# Side-chain swaps in a minibinder against a DUF6973 protein

The binder covers two adjoining surfaces of the DUF6973 domain-containing protein from Mycobacteroides abscessus: an exposed strand edge and a helical face rich in methionine and aromatic residues, ringed by charges. The 92-residue minibinder pairs its fourth strand with that edge and lays two helices across the face.

Target sequence: MNPVDCSRSQSSPQKAVDESKKAFPESQNEFDNRLDAARHCIWQGLMTEMANQDFAKRMGYAHEIDSPSPTAGPRKMDEHNNDIGQAIGLQNEGNQQAIIDQCITKATSAAIVPNMDTIADLSAYAGQLVAMRPN

Starting binder: MELAEFAEAIFMFFSIFASEIAREDDDELLERYKRAVVFFAGADPDSASLRRADDDPNVLIFRWRKGDERYRLRVYFDDDGDLESLRLEEIR

Folding the sequences together gives this model.
């Protein structure tokens, strides 16, 4: 069986990483902030565009299954933002740069919801990326 | 799913989340990502292993089985912790 090799010189995902980090230079870490929202949006959008939405949902679940409980703020945030990324992917067939750009724009204006652990759901933020902290 | 499509999906995943994986000395975090790869692959969870290469801490080595098929994935990070490349091999 011939191996499969991938490198960043042949990949849009590295461009997405670079642009996200440049957009959020004040980030203290990569968890629960706007940078994290951008990453989830882009990842899920690109996966939806590359494969399909069902595949993106399954990969998102695999990434989140070891998070704290399903009702924990970080998991709510990630699942919510994943759905928005999937929608952006569906809307931008064949245009990965548009997915990256739209996700970064939405993350820049994400709703900051510091009490995410305590609210019932994020339905008030439909179509809007959310983060627990701006940075 | 074709092997090449799976490799591209994994490359995208590690490209975007590389800084978490490459910089963490936390065995618990590495175990989380091992389980995620097992789920992506549809692998037998008891067959899976993840470790850093003995001679290069910038290399993660995943192994797993899916039925009678055995797989090895090497993930290469650069010195800044960014994903550089990966190599996926079916052993059988």
């Amino acid at each position: 069986m011939n191996p499969v090799d991938c490198s960043r010189s042949q990949s849009s995902p590295q461009k997405a990483v670079d642009e996200s980090k440049k957009a959020f230079p004040e980030s203290q870490n990569e968890f629960d902030n706007r940078l994290d929202a951008a990453r989830h949006c882009i990842w899920q959008g690109l996966m939806t565009e590359m494969a399909n939405q069902d595949f993106a949902k399954r990969m998102g679940y695999a990434h989140e299954i070891d998070s704290p409980s399903p009702t924990a703020g970080p998991r709510k945030m990630d699942e919510h933002n994943n759905d928005i990324g999937q929608a952006i992917g569906l809307q931008n067939e064949g245009n990965q740069q548009a997915i990256i750009d739209q996700c970064i724009t939405k993350a820049t204006s994400a709703a900051i919801v510091p009490n995410m652990d305590t609210i019932a759901d994020l339905s008030a933020y439909a179509g809007q990326l959310v983060a627990m902290r701006p940075n | 799913m074709e092997l090449a499509e799976f490799a591209e999906a994994i490359f995208m995943f590690f490209s975007i989340f590389a800084s978490e994986i490459a910089r963490e000395d936390d065995d618990e975090l590495l175990e989380r990502y091992k389980r995620a790869v097992v789920f992506f692959a549809g692998a037998d969870p008891d067959s899976a292993s993840l470790r850093r290469a003995d001679d290069d801490p910038n290399v993660l080595i995943f192994r797993w089985r899916k039925g009678d098929e055995r797989y090895r994935l090497r993930v290469y990070f650069d010195d800044d912790g960014d994903l550089e490349s990966l190599r996926l091999e079916e052993i059988r």

All structures here are computed, and every effect on binding is a judgement drawn from a predicted interface, not a measurement. Each trial alters the running best, initially the starting design. Residues belong to the binder unless labelled as the target's.

## Trial 1

Alanine goes in place of Glu20, which touches target Phe31 and pairs with target Arg39, and tyrosine in place of Asp78, a loop partner of target Arg8. Predicted binding is reduced. The binder cannot be placed reliably, perhaps because two salt bridges disappear together.

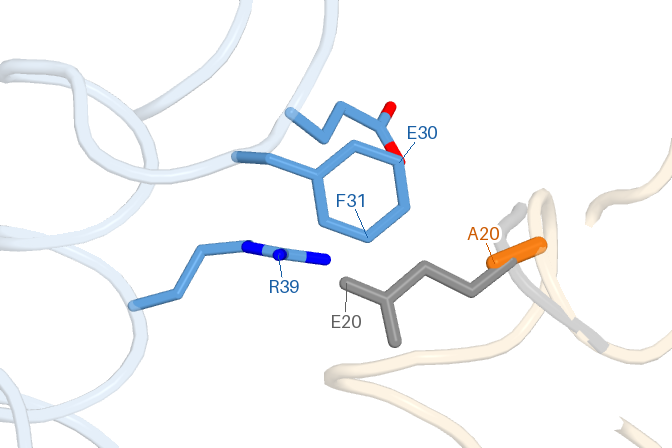
Alanine in place of Glu20, overlaid on the earlier pose near target Glu30, Phe31 and Arg39 (old side chain gray, new orange, target blue). Here and below, any dashes link polar atoms that lie close in one sampled model; the text counts only contacts that most of the models share.

## Trial 2

This trial puts serine in place of Ala4, which grazes target Val4, and leucine in place of Arg35, which reaches from the second helix to target Asp66. The modelled interface deteriorates sharply, leaving no dependable pose. Leucine cannot keep the salt bridge, a plausible cause, though the serine may contribute.

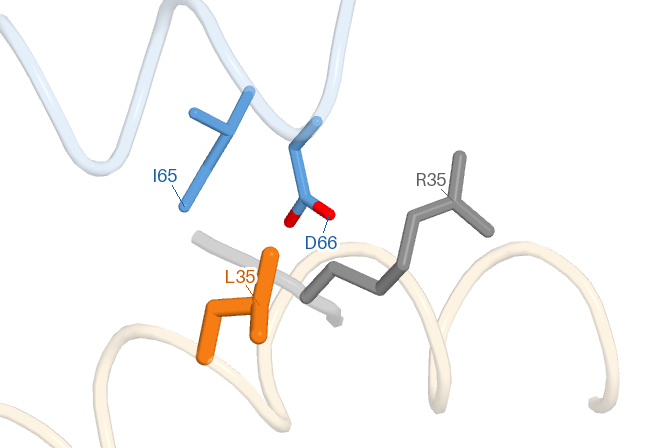
Leucine in place of Arg35, beside target Ile65 and Asp66.

## Trial 3

Aspartate goes in place of Glu24, a loop residue brushing target Phe31, and proline in place of Glu89, a strand residue against target Pro3. The pair is predicted to be very harmful. The new contacts are uncertain, but proline probably distorts the strand that pairs with the target.

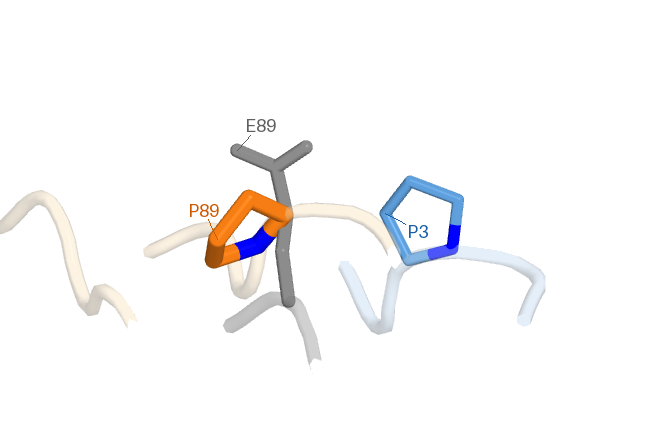
Proline in place of Glu89, overlaid on the earlier pose beside target Pro3.

## Trial 4

The first helix takes glutamate in place of Ala7, which rests on target Val4, and valine in place of Phe11, which covers target Cys6, Ser7 and Arg8. The variant underperforms badly in silico and has no trustworthy placement. A charge against a nonpolar neighbour and the loss of a broad ring could each be responsible.

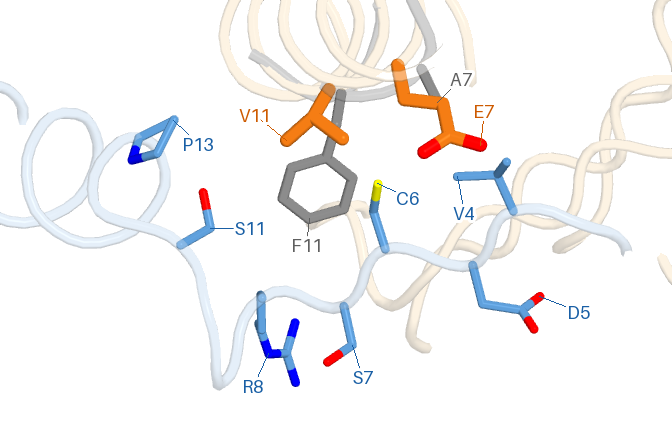
Valine in place of Phe11 and glutamate in place of Ala7, overlaid on the earlier pose near target Val4 through Arg8, Ser11 and Pro13.

## Trial 5

Glutamine goes in place of Glu20, which pairs with target Arg39 but lies near the like-charged target Asp36, and tryptophan in place of Asp82, a loop partner of target Lys21. Predicted binding is reduced, and the pose is unresolved. Losing the salt bridges may outweigh any relief of repulsion.

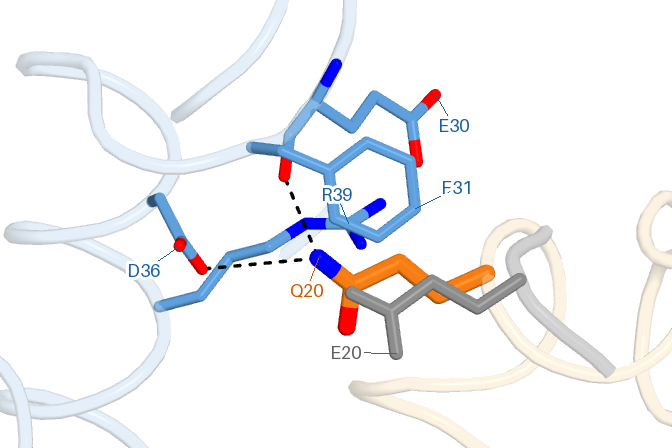
Glutamine in place of Glu20, among target Glu30, Phe31, Asp36 and Arg39.

## Trial 6

The swaps are serine in place of Glu20, the partner of target Arg39, and arginine in place of Glu84, whose backbone bonds to that of target Arg8. The modelled interface deteriorates greatly, with no reliable contacts to read. Every replacement of Glu20 so far fares poorly, suggesting that its charge matters, although none is tested alone.

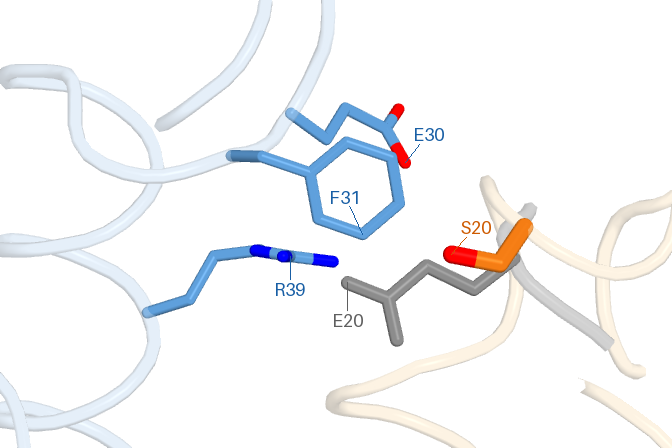
Serine in place of Glu20, overlaid on the earlier pose near target Glu30, Phe31 and Arg39.

## Trial 7

Asparagine goes in place of Phe40, which lies against target Met59 and Ala62, and tryptophan in place of Leu88, whose backbone pairs with target Val4. The variant underperforms in silico, and its placement is uncertain. A polar amide probably suits this greasy patch poorly, and tryptophan may crowd the strand.

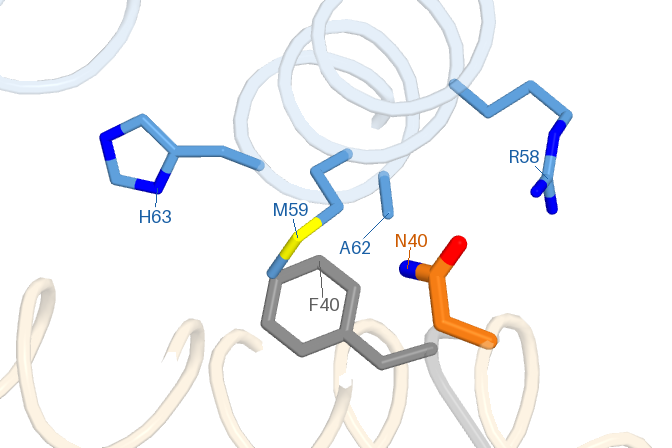
Asparagine in place of Phe40, overlaid on the earlier pose near target Arg58, Met59, Ala62 and His63.

## Trial 8

This trial puts glutamate in place of Asp78, the partner of target Arg8, and alanine in place of Glu89, which touches target Pro3. The pair is predicted to be harmless but brings no gain, so the starting design remains the running best. Both contacts survive, suggesting that either acid serves at position 78 and that position 89 needs no charge.

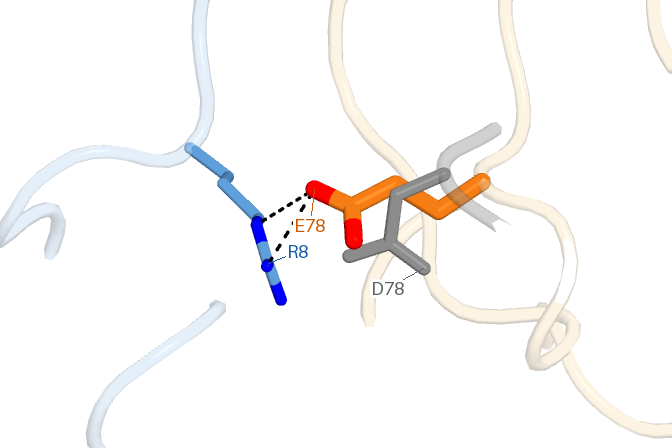
Glutamate in place of Asp78, beside target Arg8.

## Trial 9

Tyrosine goes in place of Phe13, on the first helix against target Trp43 and His63, and leucine in place of Phe40, on the second against target Met59 and Ala62. Predicted binding is greatly improved, and both swaps enter the running best.

Tyr13 keeps the ring contacts, adds target Met59 and hydrogen-bonds to target His63. Leu40 retains both nonpolar contacts, while Arg32 gains a bond to the backbone of target His63. The added hydroxyl is an attractive explanation, since it gives the histidine a polar partner without sacrificing packing, but leucine's share cannot be separated.

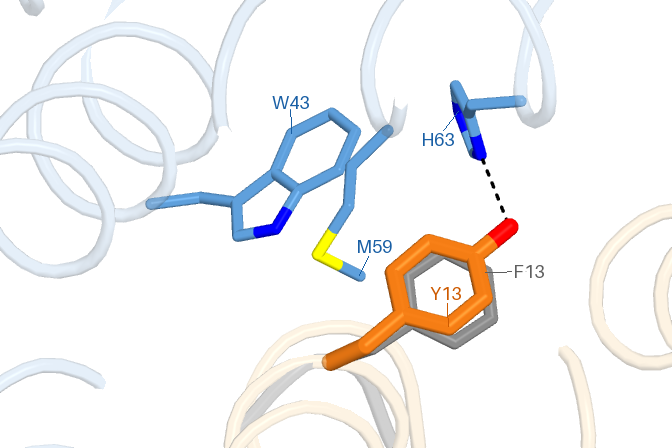
Tyrosine in place of Phe13, with target Trp43, Met59 and His63.

## Trial 10

The swaps are aspartate in place of Glu8, which skims target Cys6 and Met50, and proline in place of Asp78, the partner of target Arg8. The modelled interface deteriorates severely, and no credible pose emerges. Proline removes the charge and may bend the loop, while aspartate tends to weaken helices.

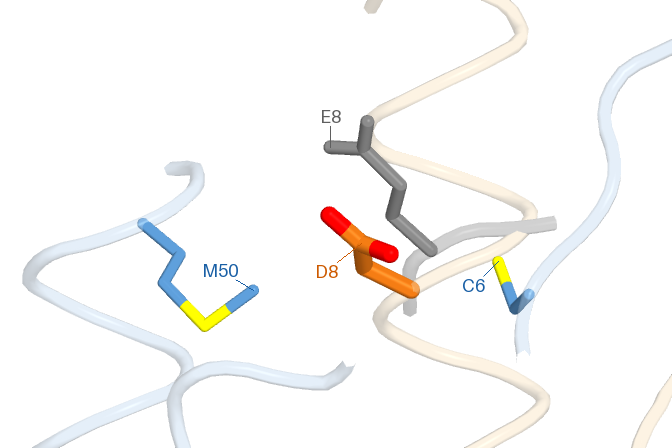
Aspartate in place of Glu8, near target Cys6 and Met50.

## Trial 11

Proline goes in place of Phe11, which covers target Cys6 through Arg8, and phenylalanine in place of Leu86, which touches target Cys6 and pairs with its backbone. Predicted binding is much reduced. The binder shifts: Pro11 only grazes target Pro13, Phe86 holds no steady contact, and Ala7, Ala9 and Met12 each lose some packing. Proline probably disrupts the helix, and the bulkier Phe86 may unseat the strand.

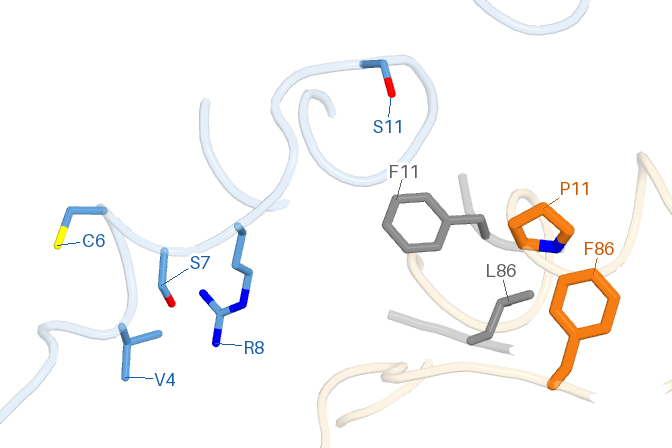
Proline in place of Phe11 and phenylalanine in place of Leu86, with target Val4, Cys6, Ser7, Arg8 and Ser11.

## Trial 12

This trial puts aspartate in place of Glu28, a second-helix residue with no lasting target contact, and arginine in place of Glu84, backbone-paired with target Arg8. The combination is predicted to be harmful. The backbone bond persists, but Arg32 loses its hydrogen bond to target His63 and Arg35 its salt bridge to target Asp66. Contacts at the swapped sites do not explain these losses.

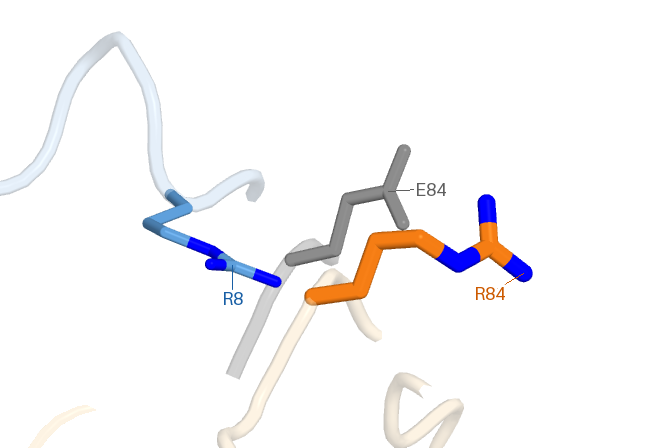
Arginine in place of Glu84, beside target Arg8.

## Trial 13

Aspartate goes in place of Glu8, lightly touching target Cys6 and Met50, and alanine in place of Ser19, hydrogen-bonded to target Glu30. The variant underperforms in silico. Ala19 cannot make that bond, and Asp8 brushes only target Cys6. Either the missing hydroxyl or a less stable helix could account for the decline.

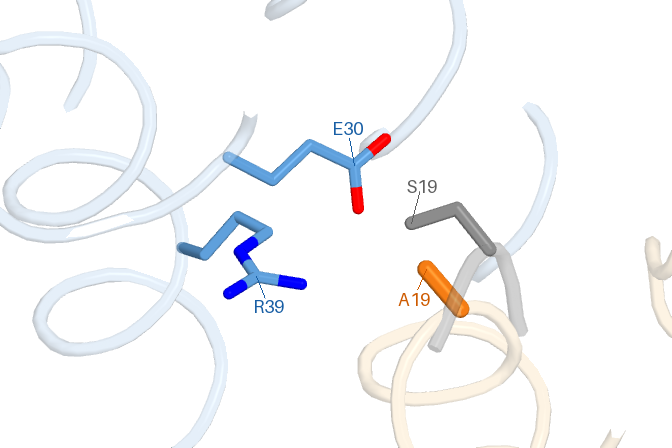
Alanine in place of Ser19, near target Glu30 and Arg39.

## Trial 14

The swaps are tyrosine in place of Phe11, over target Cys6 through Arg8, and valine in place of Phe39, which now touches target Tyr61 and Ala62. The modelled interface improves, and both are carried forward.

Tyr11 lies against target Cys6, Ser7 and Pro13 and hydrogen-bonds to the target backbone at Ser7 and Arg8. Val39 keeps target Ala62, and the Leu83 backbone gains a bond to target Arg8. A ring that also satisfies exposed backbone groups plausibly helps, though valine may contribute too.

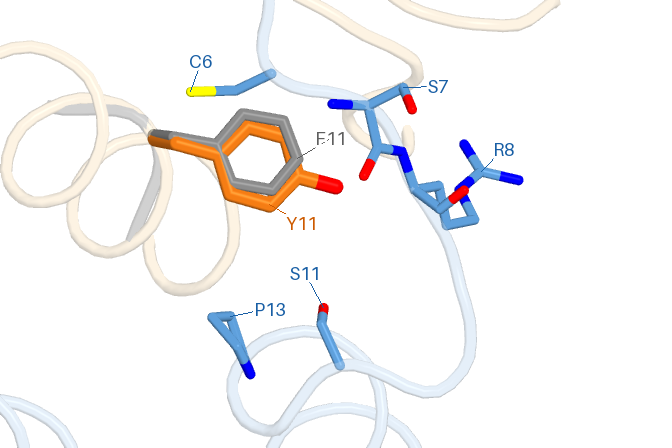
Tyrosine in place of Phe11, with target Cys6, Ser7, Arg8, Ser11 and Pro13.

## Trial 15

The first helix takes serine in place of Glu8, at the fringe of target Cys6 and Met50, and valine in place of Ala9, against target Met47. The variant outperforms the running best in silico and replaces it. Ser8 remains peripheral, while Val9 reaches target Met50 as well as Met47. Fuller packing against these flexible methionines is the likely reason, although neither swap is isolated.

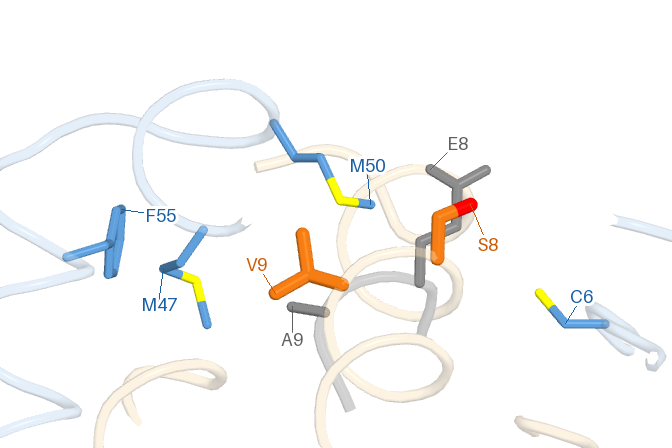
Valine in place of Ala9 and serine in place of Glu8, with target Cys6, Met47, Met50 and Phe55.

## Trial 16

Proline goes in place of Ser19, bonded to target Glu30, and leucine in place of Ala36, against target Met59. Predicted binding is sharply reduced. Pro19 touches target Glu30 without the hydrogen bond, and Leu36 adds target Ala62, but Arg32 and Tyr33 lose their packing against target His63. Proline may distort the first helix, or leucine may wedge the second away.

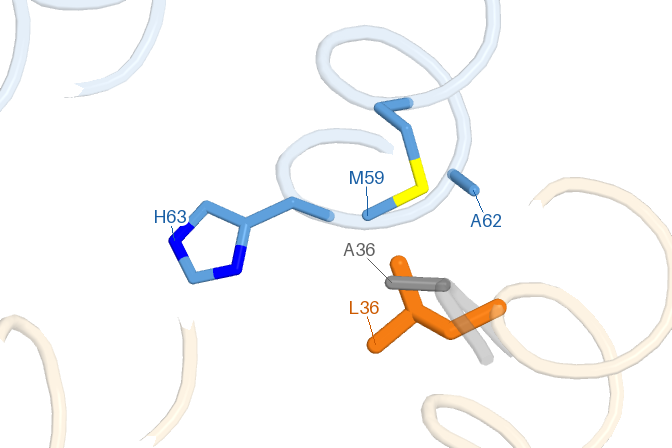
Leucine in place of Ala36, near target Met59, Ala62 and His63.

## What the predictions favor

The best design overall comes from trial 15 and far outperforms the start in silico. It carries Ser8, Val9, Tyr11, Tyr13, Val39 and Leu40, and its interface is confidently predicted.

Final binder: MELAEFASVIYMYFSIFASEIAREDDDELLERYKRAVVVLAGADPDSASLRRADDDPNVLIFRWRKGDERYRLRVYFDDDGDLESLRLEEIR

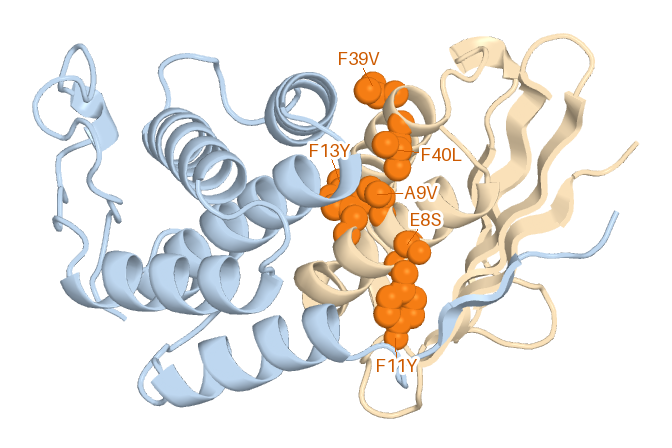
The final complex, with the target pale blue, the binder pale orange and side chains that differ from the start as orange spheres.

The predictions favor a nonpolar first-helix face, with Val9, Met12, Ile16 and Phe17 covering the region around target Trp43, Met47 and Met50. Tyrosines at 11 and 13 combine ring packing with hydrogen bonds, to the target Arg8 backbone and target His63 respectively. Aliphatic side chains suffice at 39 and 40, near target Met59.

Along the target's strand edge, they favor intact backbone pairing through binder positions 84, 86 and 88. Around the rim they favor acids at 20 and 78 for target Arg39 and Arg8, arginine at 35 for target Asp66, and a hydroxyl at 19 for target Glu30.

They disfavor proline in these interface segments, removal of the rim's salt bridges, loss of the ring at 11, aspartate at 8 and asparagine at 40. Because every swap is tested with a partner, each preference at a single position remains an inference.